# Shaping a minibinder for a SnoaL-like domain

An aspartate sits in a loop just ahead of two prolines in our target, a SnoaL-like domain protein from Gimesia aquarii. Around it lies the site, rich in aromatic side chains, that our 84-residue helical minibinder is modelled to cover. All structures and binding outcomes here are computed, and none is measured.

Target: MTNRDLTLCFIERFCAGDVEGLVSILAENLQFRGPFHQFESREGYLTCLRHDPPVPSQFQVVSITESEDQVAVFFEYQKSNESVLIAQLFKCFDNQITEILLVFDGRGFVPD

Starting binder: QIEELTDEELRARAERLIDYYLDKAASGFKVGPKGPPLTLPNMSDEAADELIDLVVAHMYLNLSNSRQRRRLREIAREVIRERQ

Structure prediction before any mutation:
Amino acid sequence: MTNRDLTLCFIERFCAGDVEGLVSILAENLQFRGPFHQFESREGYLTCLRHDPPVPSQFQVVSITESEDQVAVFFEYQKSNESVLIAQLFKCFDNQITEILLVFDGRGFVPD
Amino acid sequence: QIEELTDEELRARAERLIDYYLDKAASGFKVGPKGPPLTLPNMSDEAADELIDLVVAHMYLNLSNSRQRRRLREIAREVIRERQ
């Protein structure tokens, strides 16, 4: 499985709400950083995700670029009334994702 | 197709996330360097507001719009009040 295929598998399973399907493709020592959370292990990330599993949604890849052990993906994450442009940088080793950097505009979080 | 979470689903997730953050607080997690204690019962209004903010931020990608974010805040506050 190529690094590109691995990251697309992650996005597909995440957007399908298939949290348990992520276990085999994430390294045990996963390093995750996002706008609201940071994790230093797969278990930390998955435990957090299990408390609020992704609502099944569609996505549209805007761009995907691979170089060496890294894959950068820009995609539209579809919500019922809007979409969110998401950027993720993945690092991959031995058919598992070892690092995820997640970026999106969280300004919609601000209370009215 | 993307479906909006119902009030029942919002409440179930809010309850789980409140438990999640209370458990993390017991392990030393803090909102900011000198954030208020996240403990129940007897949570301060300030701590309740911070916990609600954590829940809404956590669910950001699962909420469809500002109306759902407002509704979630109301539900989370109700859950906290019931546990006081």
């Amino acid at each position: 499985m190529t690094n590109r295929d691995l990251t697309l598998c992650f996005i597909e399973r995440f957007c399908a709400g298939d949290v348990e399907g992520l276990v085999s493709i994430l390294a045990e020592n996963l390093q995750f950083r996002g706008p609201f959370h940071q994790f230093e292990s797969r278990e930390g990330y998955l435990t957090c995700l299990r408390h609020d599993p992704p609502v099944p949604s569609q996505f549209q890849v805007v761009s995907i670029t691979e170089s060496e052990d890294q894959v950068a993906v820009f995609f539209e994450y579809q919500k019922s009334n809007e979409s969110v442009l998401i950027a993720q940088l993945f690092k991959c080793f031995d058919n598992q994702i070892t690092e995820i950097l997640l970026v999106f505009d969280g300004r919609g979080f601000v209370p009215d | 197709q993307i479906e909006e979470l119902t009030d029942e689903e919002l409440r179930a997730r809010a309850e789980r996330l409140i438990d999640y953050y209370l458990d993390k607080a017991a392990s030393g997690f803090k909102v900011g360097p000198k954030g208020p204690p996240l403990t129940l019962p007897n949570m301060s209004d300030e701590a309740a507001d911070e916990l609600i903010d954590l829940v809404v931020a956590h669910m950001y990608l699962n909420l469809s719009n500002s109306r759902q974010r407002r509704r979630l805040r109301e539900i989370a506050r109700e859950v906290i009040r019931e546990r006081q």

Every mutation is in the binder. Each variant is made from, and compared with, the parent: the best design so far.

## 1. Y60R

Problem: The binder's Tyr60, in helix 2, packs against the target's Phe36, Phe104, Gly106, Gly108 and Phe109 and hydrogen-bonds to its Asp105 backbone. How does Y60R look for binding?

Solution: Unremarkable, with predicted binding about unchanged, so Tyr60 stays. Arginine still meets the phenylalanines, and its backbone bonds to target Lys79. Its long stem may substitute for the ring.

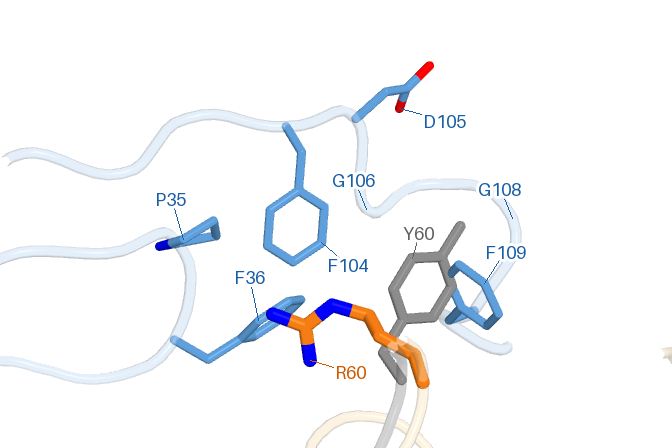
Y60R beside target Phe36, Phe104 and Phe109, with the old side chain gray, the new one orange and target residues blue. The close-ups each come from a single predicted structure, whose polar contacts are dashed; only those that persist from model to model count as bonds in the text.

## 2. L61I

Problem: The binder's Leu61, also in helix 2, nestles among the target's Tyr77, Val84, Ile86 and Phe104. Does L61I affect binding?

Solution: It seems to: predicted binding weakens sharply. Isoleucine touches target Phe14 and Tyr77 but loses the rest. Branching nearer the backbone probably gives it the wrong shape for this pocket.

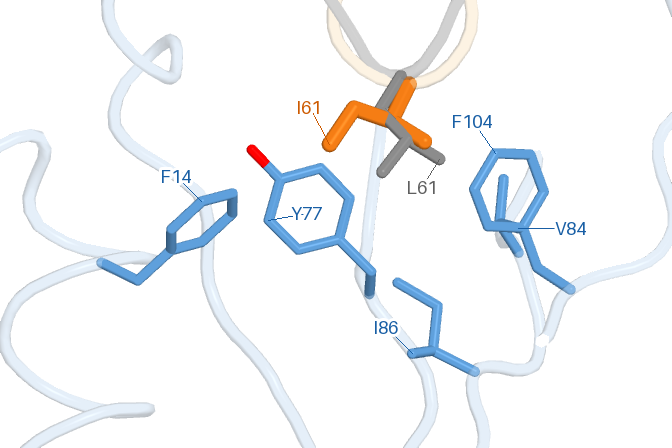
L61I among target Phe14, Tyr77, Val84, Ile86 and Phe104.

## 3. H58L

Problem: The binder's His58, in helix 2, hydrogen-bonds to target His37 and packs against it and Asp52. Would H58L compromise the hold?

Solution: Unlikely; the modelled hold stays about the same, and the parent is kept. Leucine rests on target His37 and Cys48, so nonpolar packing may offset the lost bond.

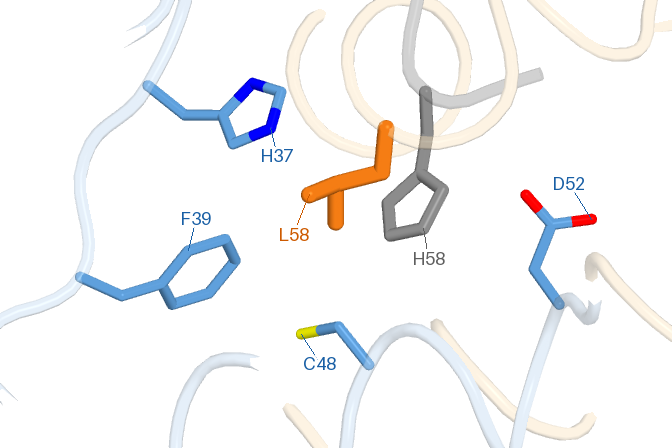
H58L near target His37, Cys48 and Asp52.

## 4. N62Y

Problem: The binder's Asn62, ending helix 2, hydrogen-bonds to the target's Asp52 side chain and the backbone of Asp52, Pro53 and Val55. Is binding preserved with N62Y?

Solution: No, predicted binding is greatly reduced, and the model cannot place the binder reliably. A bulky ring probably cannot reproduce the small amide's bonds to this loop.

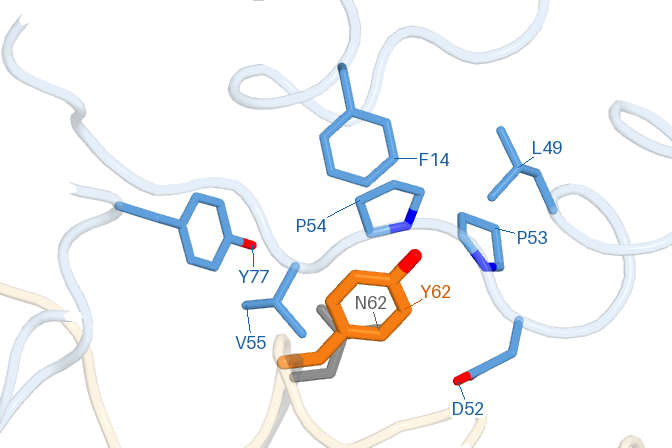
N62Y at the target loop from Asp52 to Val55.

## 5. R16K and D53H

Problem: The binder's Arg16, in helix 1, bonds to the target's His51 backbone, while its Asp53, in helix 2, has no steady partner. Do R16K and D53H together improve on the parent?

Solution: No, predicted binding declines steeply, leaving the pose uncertain. Shorter lysine might miss the backbone bond, but either mutation could be responsible.

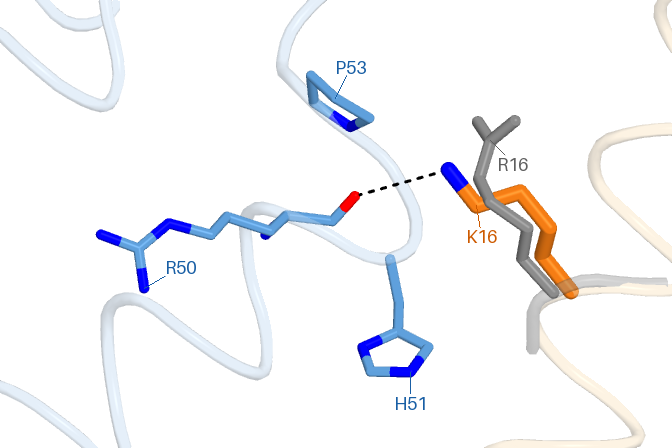
R16K near target Arg50, His51 and Pro53.

## 6. Y60F and N62H

Problem: The binder's Tyr60 lies against the target's phenylalanines, and its Asn62 grips the Asp52 loop. How do Y60F and N62H look together?

Solution: Poor; predicted binding deteriorates badly, with no trustworthy pose. Given N62Y, a ring at 62 is the likelier cause, though this pair cannot establish that.

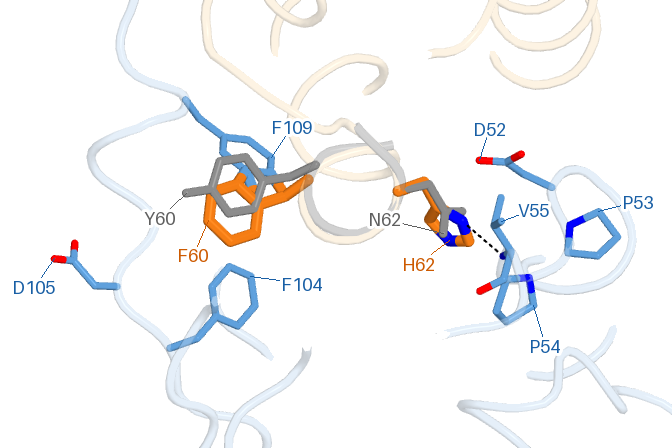
Y60F and N62H with target Asp52 to Val55, Phe104 and Phe109.

## 7. E3R and Y60F

Problem: The binder's Glu3, in its opening loop, grazes target Val55, and its Tyr60 bonds to the target's Asp105 backbone. Do E3R and Y60F affect binding?

Solution: They seem to: predicted binding improves, and this variant becomes the parent. Arg3 still only grazes Val55. Phe60 keeps most of the packing, loses the Asp105 bond and bonds through its backbone to target Lys79. The hydroxyl appears dispensable, but neither mutation can claim the gain alone.

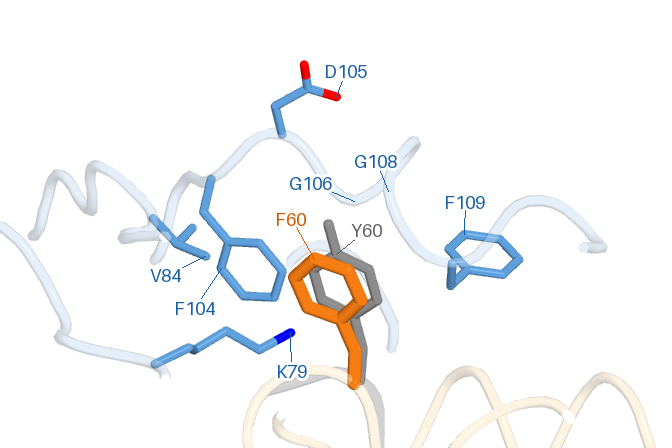
Y60F beside target Lys79, Phe104, Asp105 and Phe109.

## 8. F60R

Problem: The binder's Phe60 now covers the target's Phe104, Gly106, Gly108 and Phe109. Would F60R compromise the hold?

Solution: Unlikely; the modelled hold is much the same, and Phe60 stays. Arginine retains only the backbone bond to target Lys79. Together with Y60R, this suggests that the ring's packing is not essential.

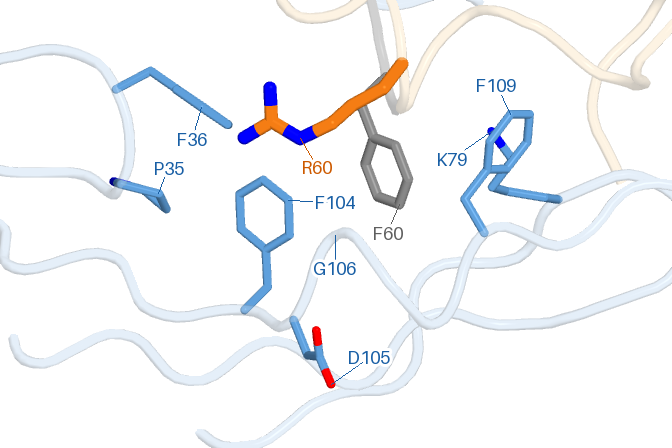
F60R near target Phe36, Lys79, Phe104 and Phe109.

## 9. Y21R

Problem: The binder's Tyr21, in helix 1, only brushes target His37 in this parent. Is binding preserved with Y21R?

Solution: No, predicted binding is reduced, even though arginine hydrogen-bonds to His37. Elsewhere, binder Leu61 loses target Val84, but the contacts offer no clear explanation.

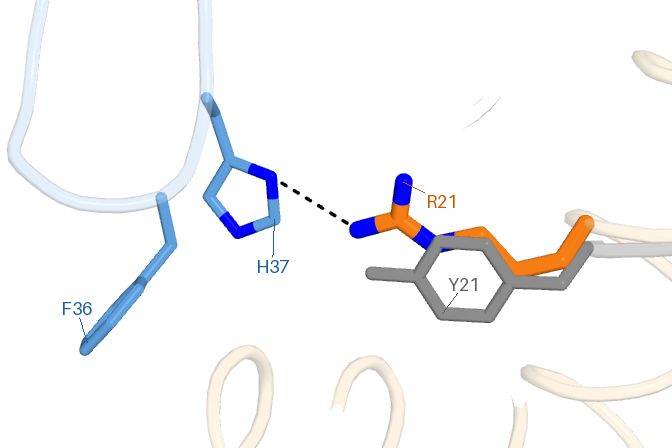
Y21R beside target Phe36 and His37.

## 10. N62Y in the current parent

Problem: The binder's Asn62 still bonds along the target's Asp52 loop. With Arg3 and Phe60 present, does N62Y improve binding?

Solution: No, predicted binding again falls steeply, and no dependable pose emerges. The repeat supports a need for a compact polar side chain here.

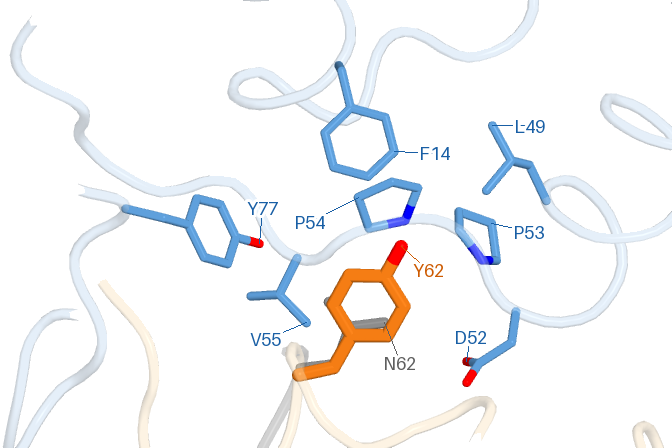
N62Y with target Asp52 to Val55 and Tyr77.

## 11. S66G

Problem: The binder's Ser66, in helix 3, is just within reach of target Asp112. How does S66G look?

Solution: Unremarkable; predicted binding is about level, so serine stays. Glycine makes no lasting contact, and the serine probably contributes little.

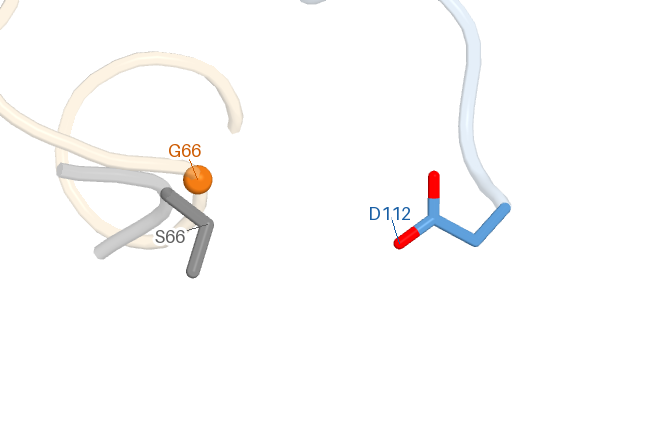
S66G near target Asp112.

## 12. I2L and Y20F

Problem: The binder's Ile2, in the opening loop, touches target Val55, Ser57, Lys79 and Ser80. Its Tyr20, in helix 1, lies on target Cys48 and His51. Do I2L and Y20F affect binding?

Solution: They seem to: predicted binding weakens drastically, and the binder's placement becomes uncertain. Both mutations are conservative, and we cannot tell whether the altered branching, the missing hydroxyl or both matter.

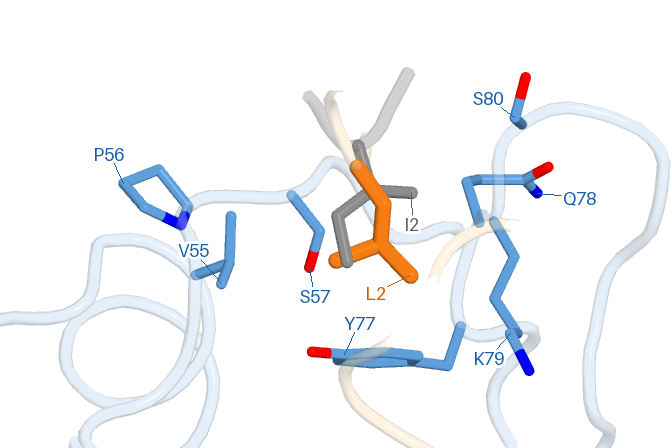
I2L, with the variant laid onto the parent's pose, near target Val55, Ser57, Lys79 and Ser80.

## 13. L5F

Problem: The binder's Leu5, in the opening loop, leans on target Val55. Would L5F compromise the hold?

Solution: Yes, the modelled hold loosens. Phenylalanine still meets Val55, but binder Arg13 loses its bond to target Pro53, and binder His58 leaves target Asp52. The larger ring may shift the binder, at a cost that new contacts with target His37 and Phe109 do not repay.

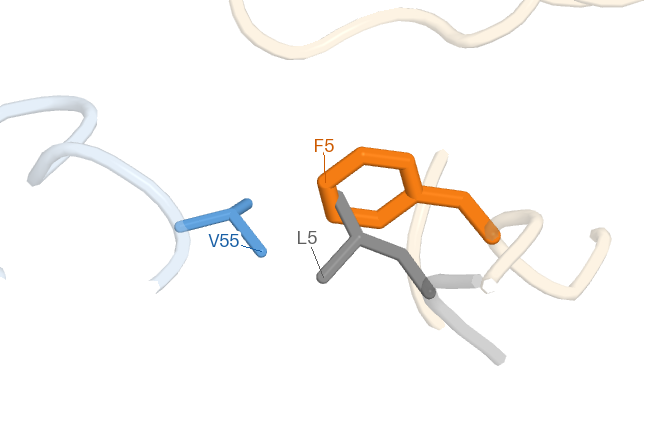
L5F against target Val55.

## 14. L17Q

Problem: The binder's Leu17, in helix 1, packs against target His51 and Asp52. Is binding preserved with L17Q?

Solution: No, predicted binding is much reduced, and the model finds no convincing arrangement. A polar amide may be costly in a spot that is probably sheltered from water.

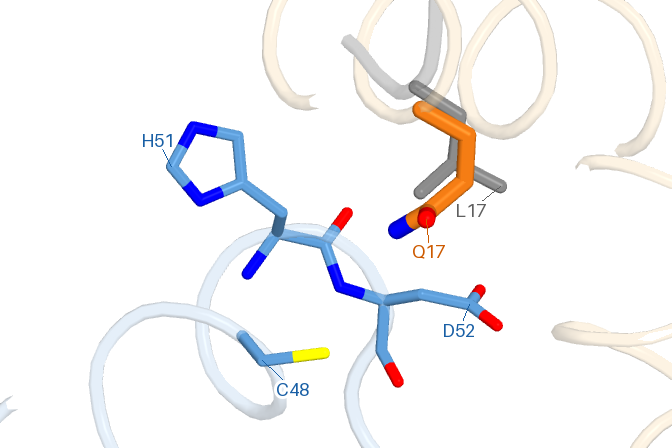
L17Q near target Cys48, His51 and Asp52.

## 15. L61A

Problem: The binder's Leu61 occupies the pocket of target Tyr77, Val84, Ile86 and Phe104. Does L61A improve on the parent?

Solution: No, predicted binding declines sharply, with the pose unresolved. Alanine's methyl group probably leaves the pocket largely empty.

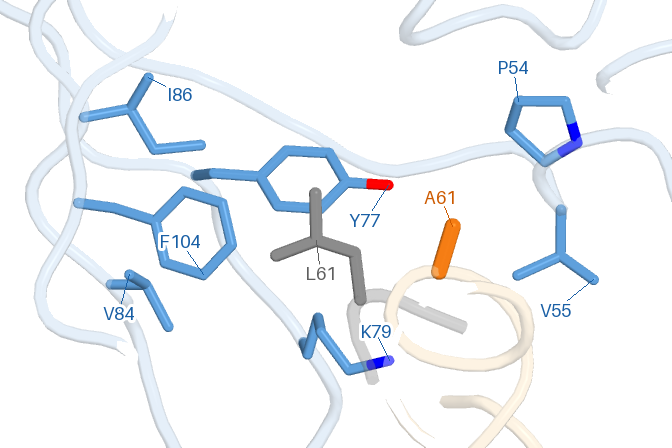
L61A among target Tyr77, Val84, Ile86 and Phe104.

## 16. L61I in the current parent

Problem: The binder's Leu61 fills that same pocket, now with Phe60 as its neighbor. How does L61I look here?

Solution: Poor; predicted binding deteriorates severely. Isoleucine again reaches only target Phe14 and Tyr77. Taken with L61A, this suggests that the pocket needs both leucine's size and its shape.

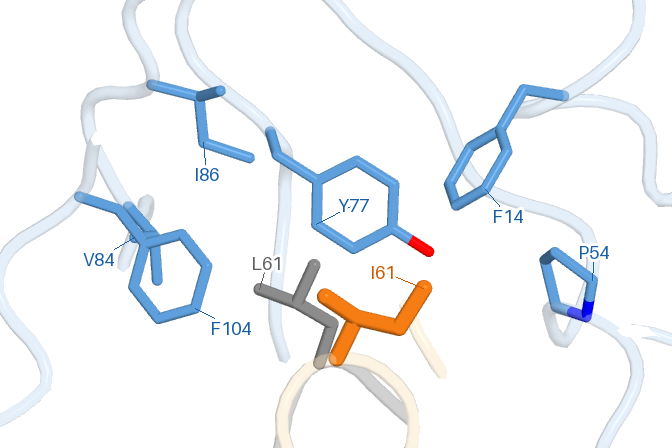
L61I with target Phe14, Tyr77, Val84, Ile86 and Phe104.

## 17. A57K

Problem: The binder's Ala57, in helix 2, touches target Phe36 and Phe109. Does A57K affect binding?

Solution: It seems to: predicted binding improves, and Lys57 is carried forward. Lysine packs on Phe36, and binder Gln1 now meets target Ser80. The long stem may cover the ring while the charge stays in water, though the contacts do not settle this.

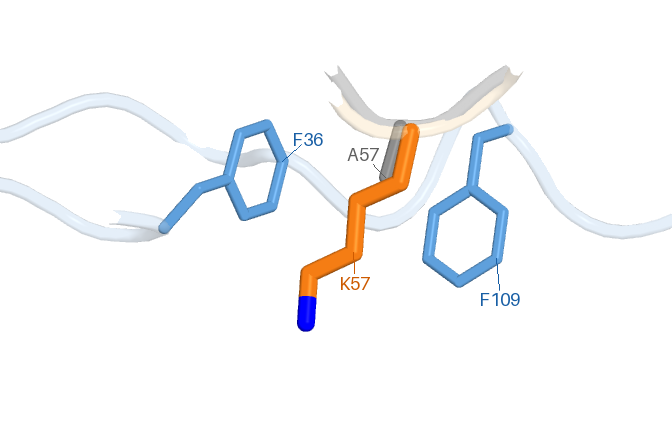
A57K beside target Phe36 and Phe109.

## 18. L10R

Problem: The binder's Leu10, in helix 1, has no steady contact with the target. Would L10R compromise the hold?

Solution: Yes, the modelled hold weakens greatly. Arginine makes no steady contact either, yet binder Tyr20 loses target Cys48 and binder Phe60 loses its bond to target Lys79. The charge may disturb the binder's own packing.

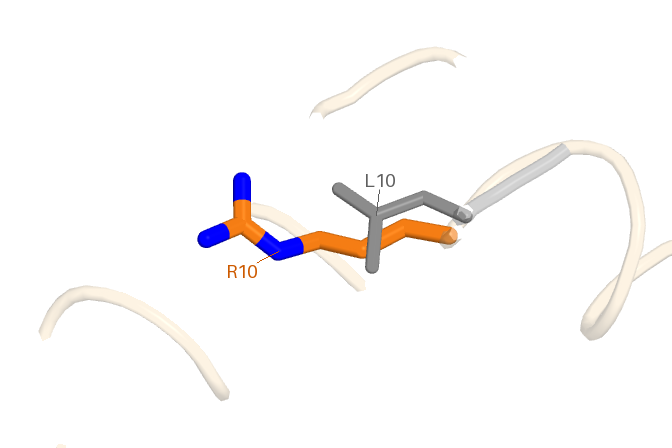
L10R, with no target residue close enough to be drawn.

## 19. L17V

Problem: The binder's Leu17 still rests on target His51 and Asp52. Is binding preserved with L17V?

Solution: Preserved and improved in the prediction, so Val17 is kept. Valine only skims those residues, while the binder's Tyr20, Tyr21 and Asp53 gain contacts with the target's Thr47, His37 and Phe109, respectively. Unlike glutamine, valine is nonpolar, and its smaller size may let the neighbors settle closer.

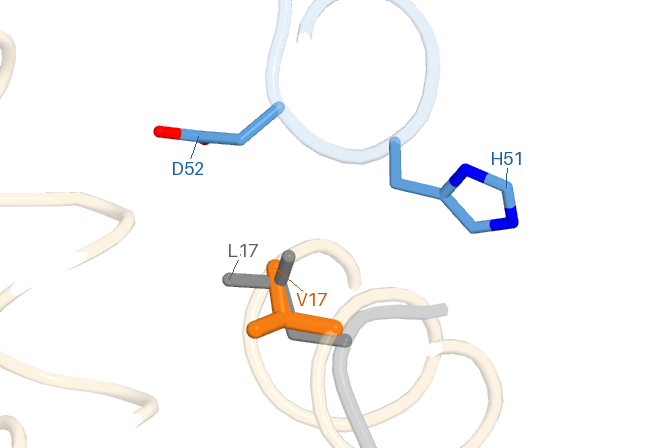
L17V near target His51 and Asp52.

## What this target wants

The best design carries E3R, L17V, A57K and Y60F. Its predicted binding is far better than the starting binder's, and its interface is modelled with confidence.

Final binder: QIRELTDEELRARAERVIDYYLDKAASGFKVGPKGPPLTLPNMSDEAADELIDLVVKHMFLNLSNSRQRRRLREIAREVIRERQ

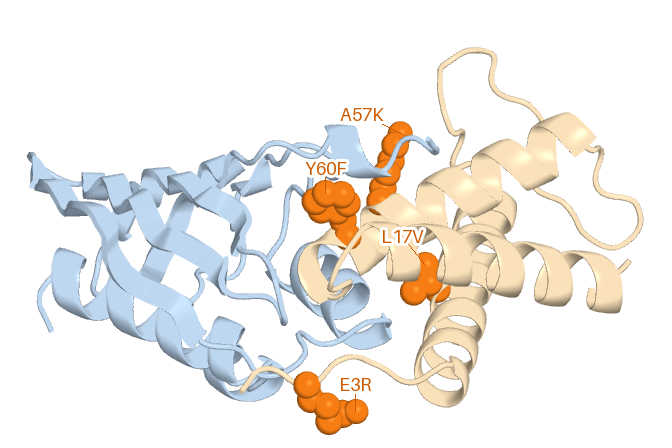
The final complex, with the target pale blue, the binder pale orange and side chains that differ from the start as orange spheres.

The predictions favor an interface built on binder positions 61 and 62: leucine in the pocket of target Tyr77, Ile86 and Phe104, and asparagine bonding along the target's Asp52 loop. Around them, they favor a small nonpolar side chain at 17, lysine at 57 against target Phe36, leucine at 5 and tyrosine at 21. Phenylalanine suits position 60, though arginine does about as well, and positions 58 and 66 tolerate the mutations tried. The binder's Arg13 and Arg70 form modelled salt bridges with target Asp52 and Asp112, but their importance is untested.

The predictions argue against isoleucine or alanine at 61, a ring at 62 or 5, glutamine at 17, and arginine at 21 or 10, even though position 10 makes no steady contact with the target. They also disfavor R16K with D53H and I2L with Y20F, each judged only as a pair.